# Editing a helical minibinder against C11orf68

A phenylalanine on the N-terminal loop of human UPF0696 protein C11orf68 marked one edge of this site, beside a helix rich in alanine and methionine. All structures and binding outcomes here came from computed models of the complex, not from measurements.

Target sequence: EDGFTAEHLAAEAMAADMDPWLVFDARTTPATELDAWLAKYPPSQVTRYGDPGSPNSEPVGWIAVYGQGYSPNSGDVQGLQAAWEALQTSGRPITPGTLRQLAITHHVLSGKWLMHLAPGFKLDHAWAGIARAVVEGQLQVAKVSPRAKEGGRQVICVYTDDFTDRLGVLEADSAIRAAGIKCLLTYKPDVYTYLGIYRANRWHLCPTLYESRFQLGGSARGSRVLDRANNVELT

Starting binder, 85 residues: SPEEIREEIEELLEKAEELLEEAEKLFKEGVDPRKARELLMEVFKLLWEALRLAEKLGNRELLERAWELIRRAWQLLLKLRELLW

Structure prediction before any mutation:
Amino acid sequence: EDGFTAEHLAAEAMAADMDPWLVFDARTTPATELDAWLAKYPPSQVTRYGDPGSPNSEPVGWIAVYGQGYSPNSGDVQGLQAAWEALQTSGRPITPGTLRQLAITHHVLSGKWLMHLAPGFKLDHAWAGIARAVVEGQLQVAKVSPRAKEGGRQVICVYTDDFTDRLGVLEADSAIRAAGIKCLLTYKPDVYTYLGIYRANRWHLCPTLYESRFQLGGSARGSRVLDRANNVELT
Amino acid sequence: SPEEIREEIEELLEKAEELLEEAEKLFKEGVDPRKARELLMEVFKLLWEALRLAEKLGNRELLERAWELIRRAWQLLLKLRELLW
């Protein structure tokens, strides 16, 4: 339990991908409808399995907002899986550079800033700020987990389209801070998610590429960002 | 005792493998993807507990068995997601 909590949660998150999502899609829905949608489906009240008294009667895997500029591109996930399997049986070393190259070769370049918040006003307020930033075009796509029956922390994921584009990742961090978010953010490339590589992995890889910490009055963007792979401050 | 812990790990791994084989069969036949997903979630629960115990015991053979089953289970989960997504 203690040593593998993140890994268990990751499997549950992948399973959640397979249930219905509640989506506000700015590509097909007027921005003026966003406030009503947010009021109808606050993430602290949308339940994973459709509990009595919740706004949803069916299971919900994720609540999501797609921006007008969002263009879905999952890349060559099947080729990525095949190459990963071959690599694991080859005896060759597996390093952070290996994962980066696999992601580039197979065009699985997306990644996400993550924040974890308890159910309640702070979560719903943070989600509303992120959703507005997406609809207004400062961010491209975000999702938030629904409320679990046990009432544990929920996660907001804010996606970027290329984890190798450092400037783009930092711009997303800045947009998140401009939305009023002050909690710790961590950045994880999707290649690690697809290959099932989490904190307690066999290769001692660090799936968190960047950390962002709110910093009042210090930098122009209001945060300090650390590159975890190279242990270098970027801001 | 160490022997009792070893026996517990082996029971967890055996059950996990049984459920994983059932999930793999359901996926291959295309019959009931929701059941396959349900079985996979139970597989992971058993495997993480087996791995936790095997680490405490320091038993390399059991650790490797658990990781191999985790690898198989994760591969099936992603295939199922791609099918249903």
């Amino acid at each position: 339990e203690d040593g593998f909590t993140a890994e268990h949660l990751a499997a549950e998150a992948m399973a959640a991908d397979m249930d219905p999502w509640l989506v506000f899609d700015a590509r097909t829905t007027p921005a003026t409808e966003l406030d009503a949608w947010l009021a109808k489906y606050p993430p602290s009240q949308v339940t994973r399995y459709g509990d009595p008294g919740s706004p949803n009667s069916e299971p919900v895997g994720w609540i999501a907002v797609y921006g007008q500029g969002y263009s879905p591109n999952s890349g060559d996930v099947q080729g990525l899986q095949a190459a990963w399997e071959a690599l694991q049986t080859s005896g060759r070393p597996i390093t952070p550079g290996t994962l980066r190259q696999l992601a580039i070769t197979h065009h699985v370049l997306s990644g996400k800033w993550l924040m974890h918040l308890a159910p309640g006003f702070k979560l719903d307020h943070a989600w509303a700020g992120i959703a507005r930033a997406v609809v207004e075009g400062q961010l491209q796509v975000a999702k938030v987990s629904p409320r679990a029956k046990e009432g544990g922390r929920q996660v907001i994921c804010v996606y970027t389209d290329d984890f190798t584009d450092r400037l783009g990742v930092l711009e997303a961090d800045s947009a998140i801070r401009a939305a009023g978010i002050k909690c710790l953010l961590t950045y994880k490339p999707d290649v690690y998610t697809y290959l099932g590589i989490y904190r307690a992995n066999r290769w001692h890889l660090c799936p968190t590429l960047y950390e962002s910490r709110f910093q009042l009055g210090g930098s122009a963007r209001g945060s300090r960002v650390l590159d975890r792979a190279n242990n270098v401050e970027l801001t | 005792s160490p022997e009792e812990i070893r026996e517990e790990i082996e029971e967890l791994l055996e059950k996990a493998e049984e459920l994983l084989e059932e999930a793999e069969k359901l996926f291959k036949e295309g019959v009931d993807p929701r059941k396959a997903r349900e079985l996979l979630m139970e597989v992971f629960k058993l495997l993480w507990e087996a791995l936790r115990l095997a680490e405490k015991l320091g038993n390399r053979e059991l650790l490797e068995r658990a990781w191999e089953l985790i690898r198989r289970a994760w591969q099936l989960l992603l295939k199922l997601r791609e099918l249903l997504w």

Each mutant was compared with the parent sequence, meaning the best design up to that point. Residues belong to the binder unless labelled as the target's.

## The C-terminus and the alanine patch

Predicted binding after R72E/W85K was about the same. Position 72 on helix 3 made no stable contact with either side chain. Terminal Trp85 had rested against target Asp17 and Trp21, and lysine gave up both contacts, suggesting they mattered little.

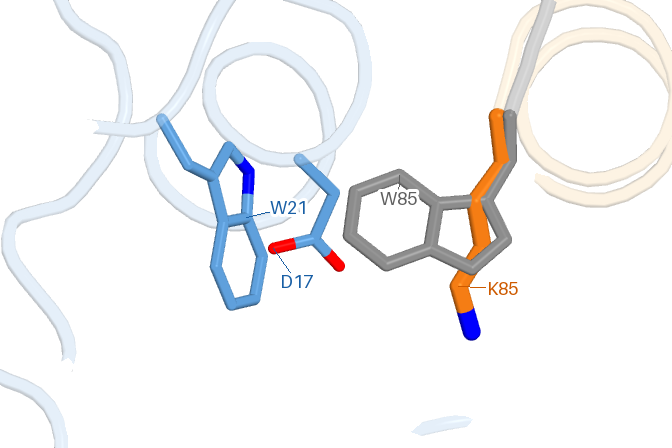
W85K near target Asp17 and Trp21, with the old side chain gray, the new one orange and target residues blue. Here and below, any dashes link polar atoms that lie close in one sampled model; the text counts only contacts that most of the models share.

Here E64S/W85K kept modelled binding steady. Neither Glu64 nor Ser64 on helix 3 engaged the target, and losing the terminal ring was again tolerated. The starting design remained the parent sequence.

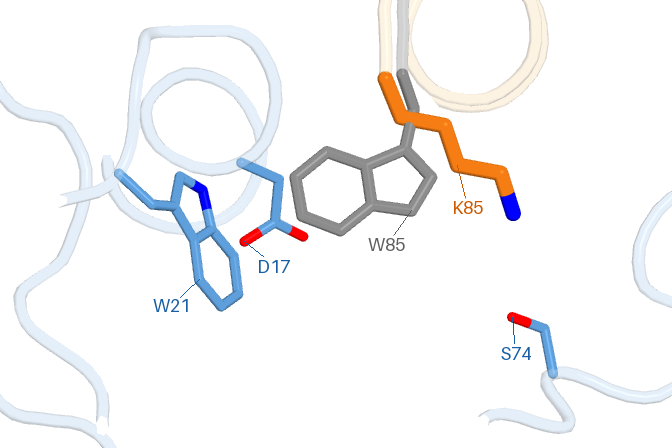
W85K with target Asp17, Trp21 and Ser74.

Owing to M41F/W85I, the predicted complex weakened. Phe41 on helix 2 touched target Ala11, Glu12 and Ala15, as methionine had, while Ile85 traded target Trp21 for Met18. Trp48 and Leu51 both lost target Phe4. A rigid ring over the alanines may have shifted helix 2, but neither edit was tested alone.

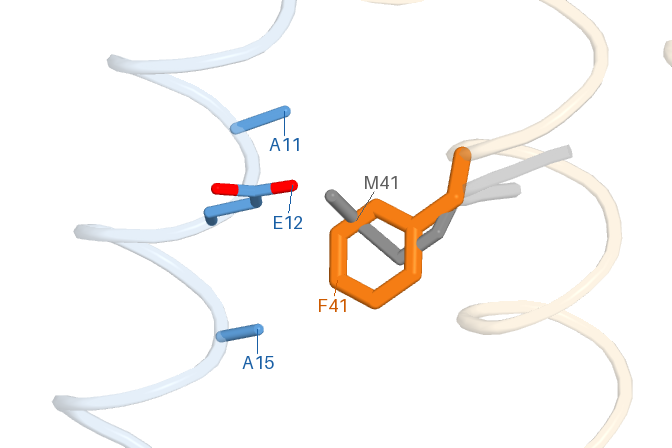
M41F with target Ala11, Glu12 and Ala15.

Carrying E7K/E14K/W85K, the binder formed a stronger predicted interaction than the parent sequence, and all three edits were kept. Positions 7 and 14 on helix 1 made no lasting contact before or after, and Lys85 only grazed target Asp17 and Ser74. Arg34 gained a hydrogen bond to the backbone of target Met18. Since the earlier W85K mutants were neutral, the helix 1 edits plausibly helped, perhaps by reducing long-range repulsion from the site's acidic residues.

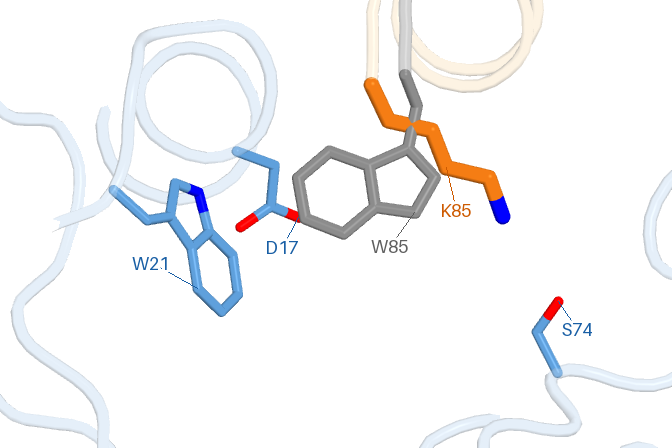
W85K beside target Asp17, Trp21 and Ser74.

## Helix 3 opposite target Glu85

Computed binding after E64D/Q75R was weaker. In the new parent sequence, Glu64 formed a salt bridge with target Arg202, which Asp64 preserved. Gln75 had lain against target Gln81 and Glu85. Arg75 left the former and paired with the latter, while Arg71 lost its own bridge to that glutamate, so the new ion pair may merely have replaced an existing one.

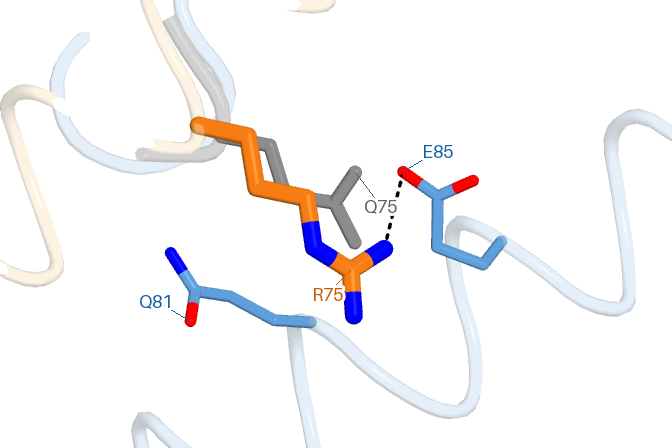
Q75R with target Gln81 and Glu85.

Here Q75K lowered predicted binding. Lysine lost target Gln81 and only brushed target Glu85. As in the previous mutant, Arg71 lost its bridge and Trp74 lost target Leu195. Position 75 seemed poorly suited to a positive charge despite the nearby acid, and neither mutant was kept.

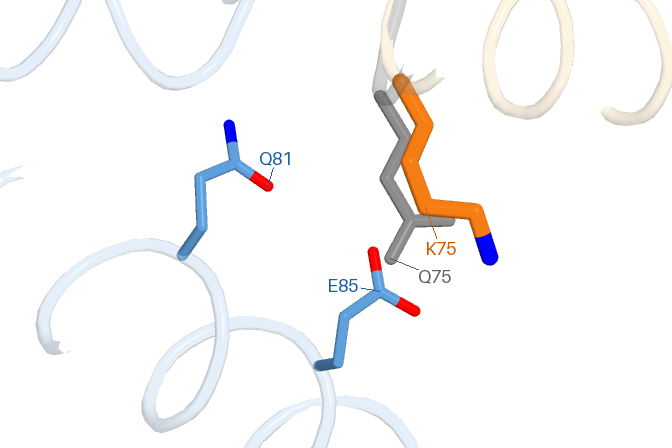
Q75K with target Gln81 and Glu85.

## Around the rim of the site

Owing to K7E/K14E/L51F, the modelled complex weakened sharply. Leu51 on helix 2 had touched target Phe4, but Phe51 found no stable partner, and Trp48 lost that target ring too. The larger side chain may have fitted badly, although restoring the helix 1 glutamates, still out of contact, could share the blame.

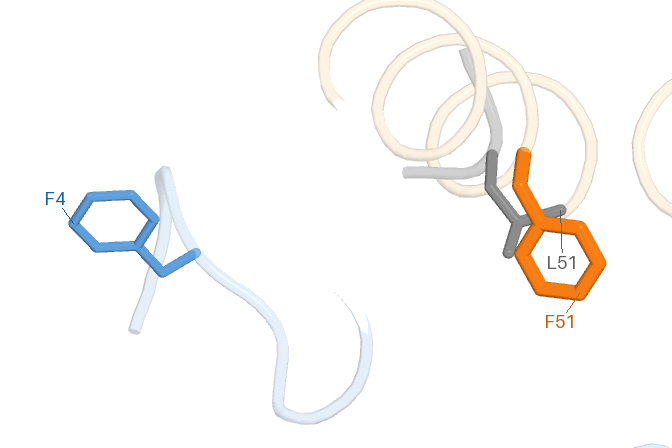
L51F with target Phe4.

Carrying K7E/K14E/L80M, the binder was predicted to hold the target less tightly than the parent sequence did. Met80 on helix 3 met target Met18 just as leucine had, but Arg34 and Leu77 lost their contacts with it. The methionine's effect could not be separated from that of the glutamates.

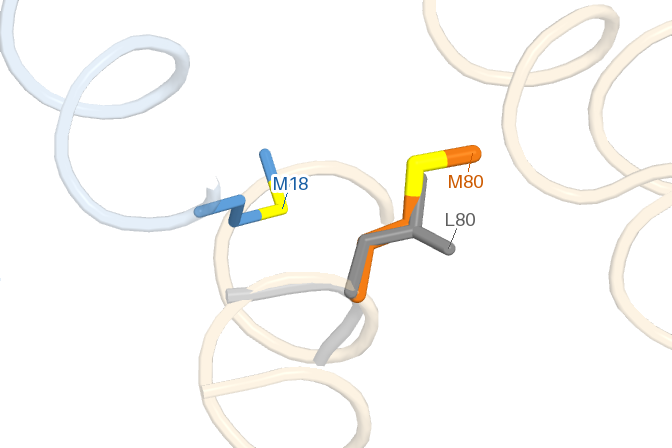
L80M with target Met18.

Predicted binding after K7E/K14E/R71K was weaker. Lys71 retained the salt bridge to target Glu85, but Trp74 lost target Leu195 and its hydrogen bond to the backbone of target Tyr194. These three discarded mutants shared K7E/K14E, consistent with a cost for removing both lysines.

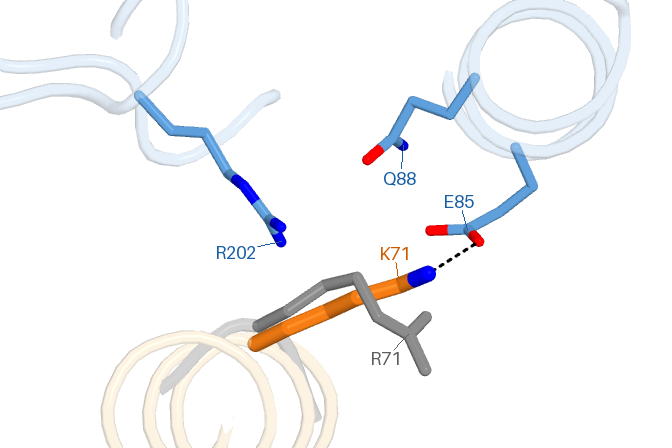
R71K with target Glu85, Gln88 and Arg202.

## The middle of helix 3 and the helix 1 surface

Here I70V/Q75M raised predicted binding, giving a new parent sequence. Position 70 stayed out of contact. Met75 kept glutamine's contacts and added target Trp84 and Leu195, although the salt bridges from Glu64 and Arg71 disappeared. A flexible nonpolar chain reaching those hydrophobic residues would explain the contrast with arginine and lysine, but Val70 may also have contributed.

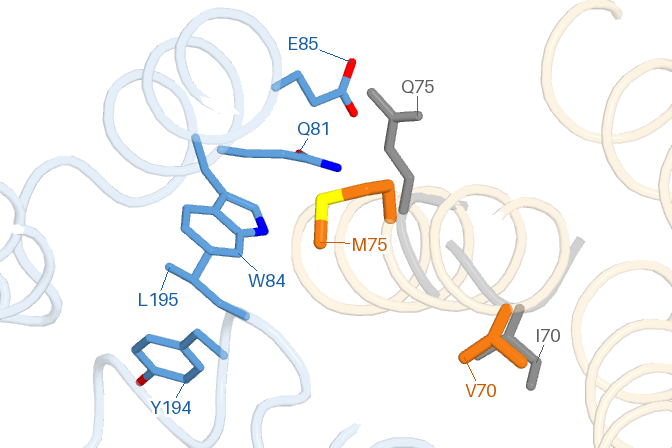
Q75M and I70V with target Gln81, Trp84, Glu85, Tyr194 and Leu195.

With R71Q/L78V, the modelled complex stayed about as stable as before. Arg71 had sat near the like charge of target Arg202. Neutral Gln71 instead hydrogen-bonded to target Trp84 and the backbone of target Leu195, and leaned on target Trp203. The shorter Val78 kept target Gln81 and Tyr194 but lost target Met14 and Val77. Gains and losses may have cancelled, and the parent sequence stood.

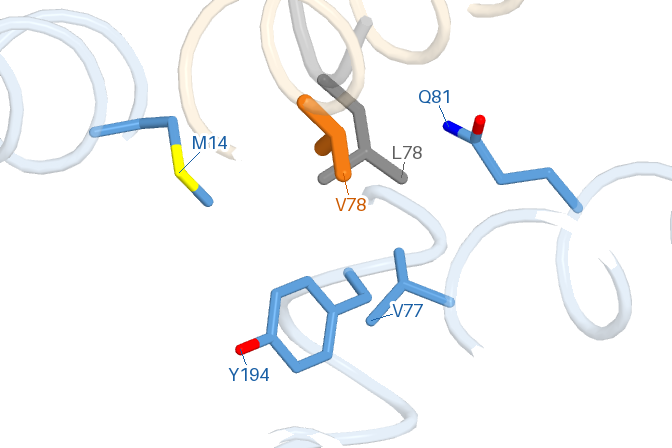
L78V with target Met14, Val77, Gln81 and Tyr194.

Carrying K7E, the binder roughly matched the parent sequence in predicted binding. Neither side chain engaged the target. Lys7 was retained but looked dispensable, hinting that Lys14 or overall charge mattered more.

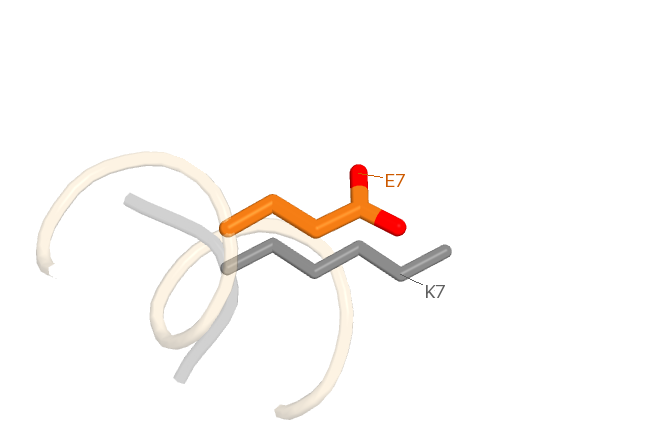
K7E, with no target residue near enough to be drawn.

## The binder face over target Met14 and Met18

Computed binding after R71Q/L78V/L84Y was stronger, and all three edits were carried forward. Gln71 made the same contacts as in R71Q/L78V, while Val78 now reached target Met14 and Leu77 gained target Ala15. Only L84Y, late in helix 3, distinguished this mutant from that neutral pair, so it apparently tipped the balance. Its contacts did not explain why: tyrosine merely skimmed target Met18, where leucine had packed.

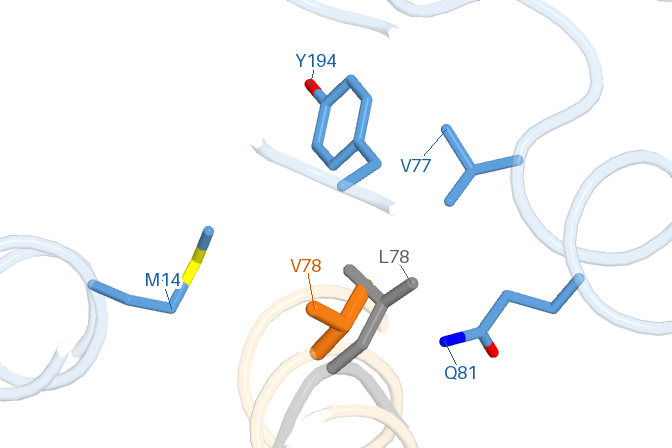
L78V beside target Met14, Val77, Gln81 and Tyr194.

Here R37Y lowered predicted binding greatly. Arg37 on helix 2 had formed a salt bridge with target Asp19 and a hydrogen bond to the backbone of target Ala15. Tyrosine still covered target Ala15 and Met18 but made neither polar link, and Trp48 and Leu51 lost target Phe4. Those losses seemingly outweighed any relief from removing a positive charge near target Arg48.

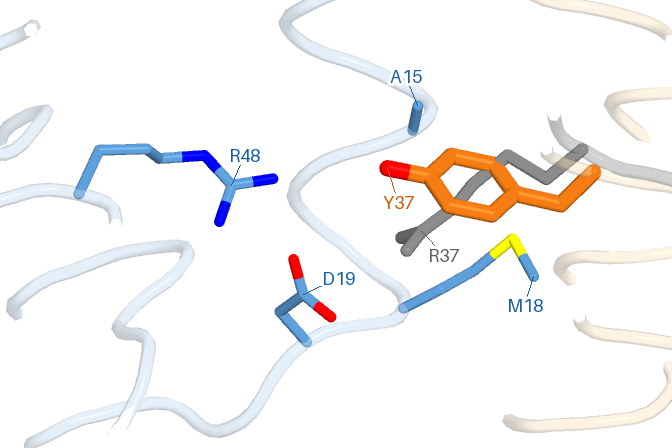
R37Y with target Ala15, Met18, Asp19 and Arg48.

## The interface as a whole

The best design carried E7K/E14K/I70V/R71Q/Q75M/L78V/L84Y/W85K. Its interface was modelled with confidence, and its predicted binding was far stronger than the starting binder's.

Final sequence: SPEEIRKEIEELLKKAEELLEEAEKLFKEGVDPRKARELLMEVFKLLWEALRLAEKLGNRELLERAWELVQRAWMLLVKLRELYK

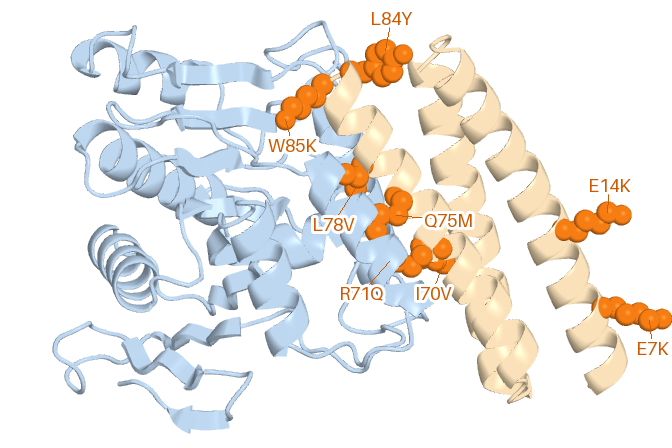
The final complex, with the target pale blue, the binder pale orange and side chains that differ from the start as orange spheres.

Helices 2 and 3 carried the interface. Trp74 lay among target Ala10, Ala11, Met14 and Tyr198, Trp48 and Trp67 met target Phe4, and Arg34 and Arg81 paired with target Asp19 and Asp17, respectively. None of these five binder residues was edited, so their importance was inferred from contacts alone.

The predictions favored arginine at 37, for both its charge and its hydrogen bond, and an uncharged chain at 75, best seen with methionine alongside Val70. They also favored polar Gln71 combined with compact Val78 and aromatic Tyr84, plus some lysine on helix 1, while position 85 needed no ring. They argued against tyrosine at 37 and positive charge at 75 and, less certainly because the edits came in groups, against phenylalanine at 41 or 51 and glutamate at both 7 and 14.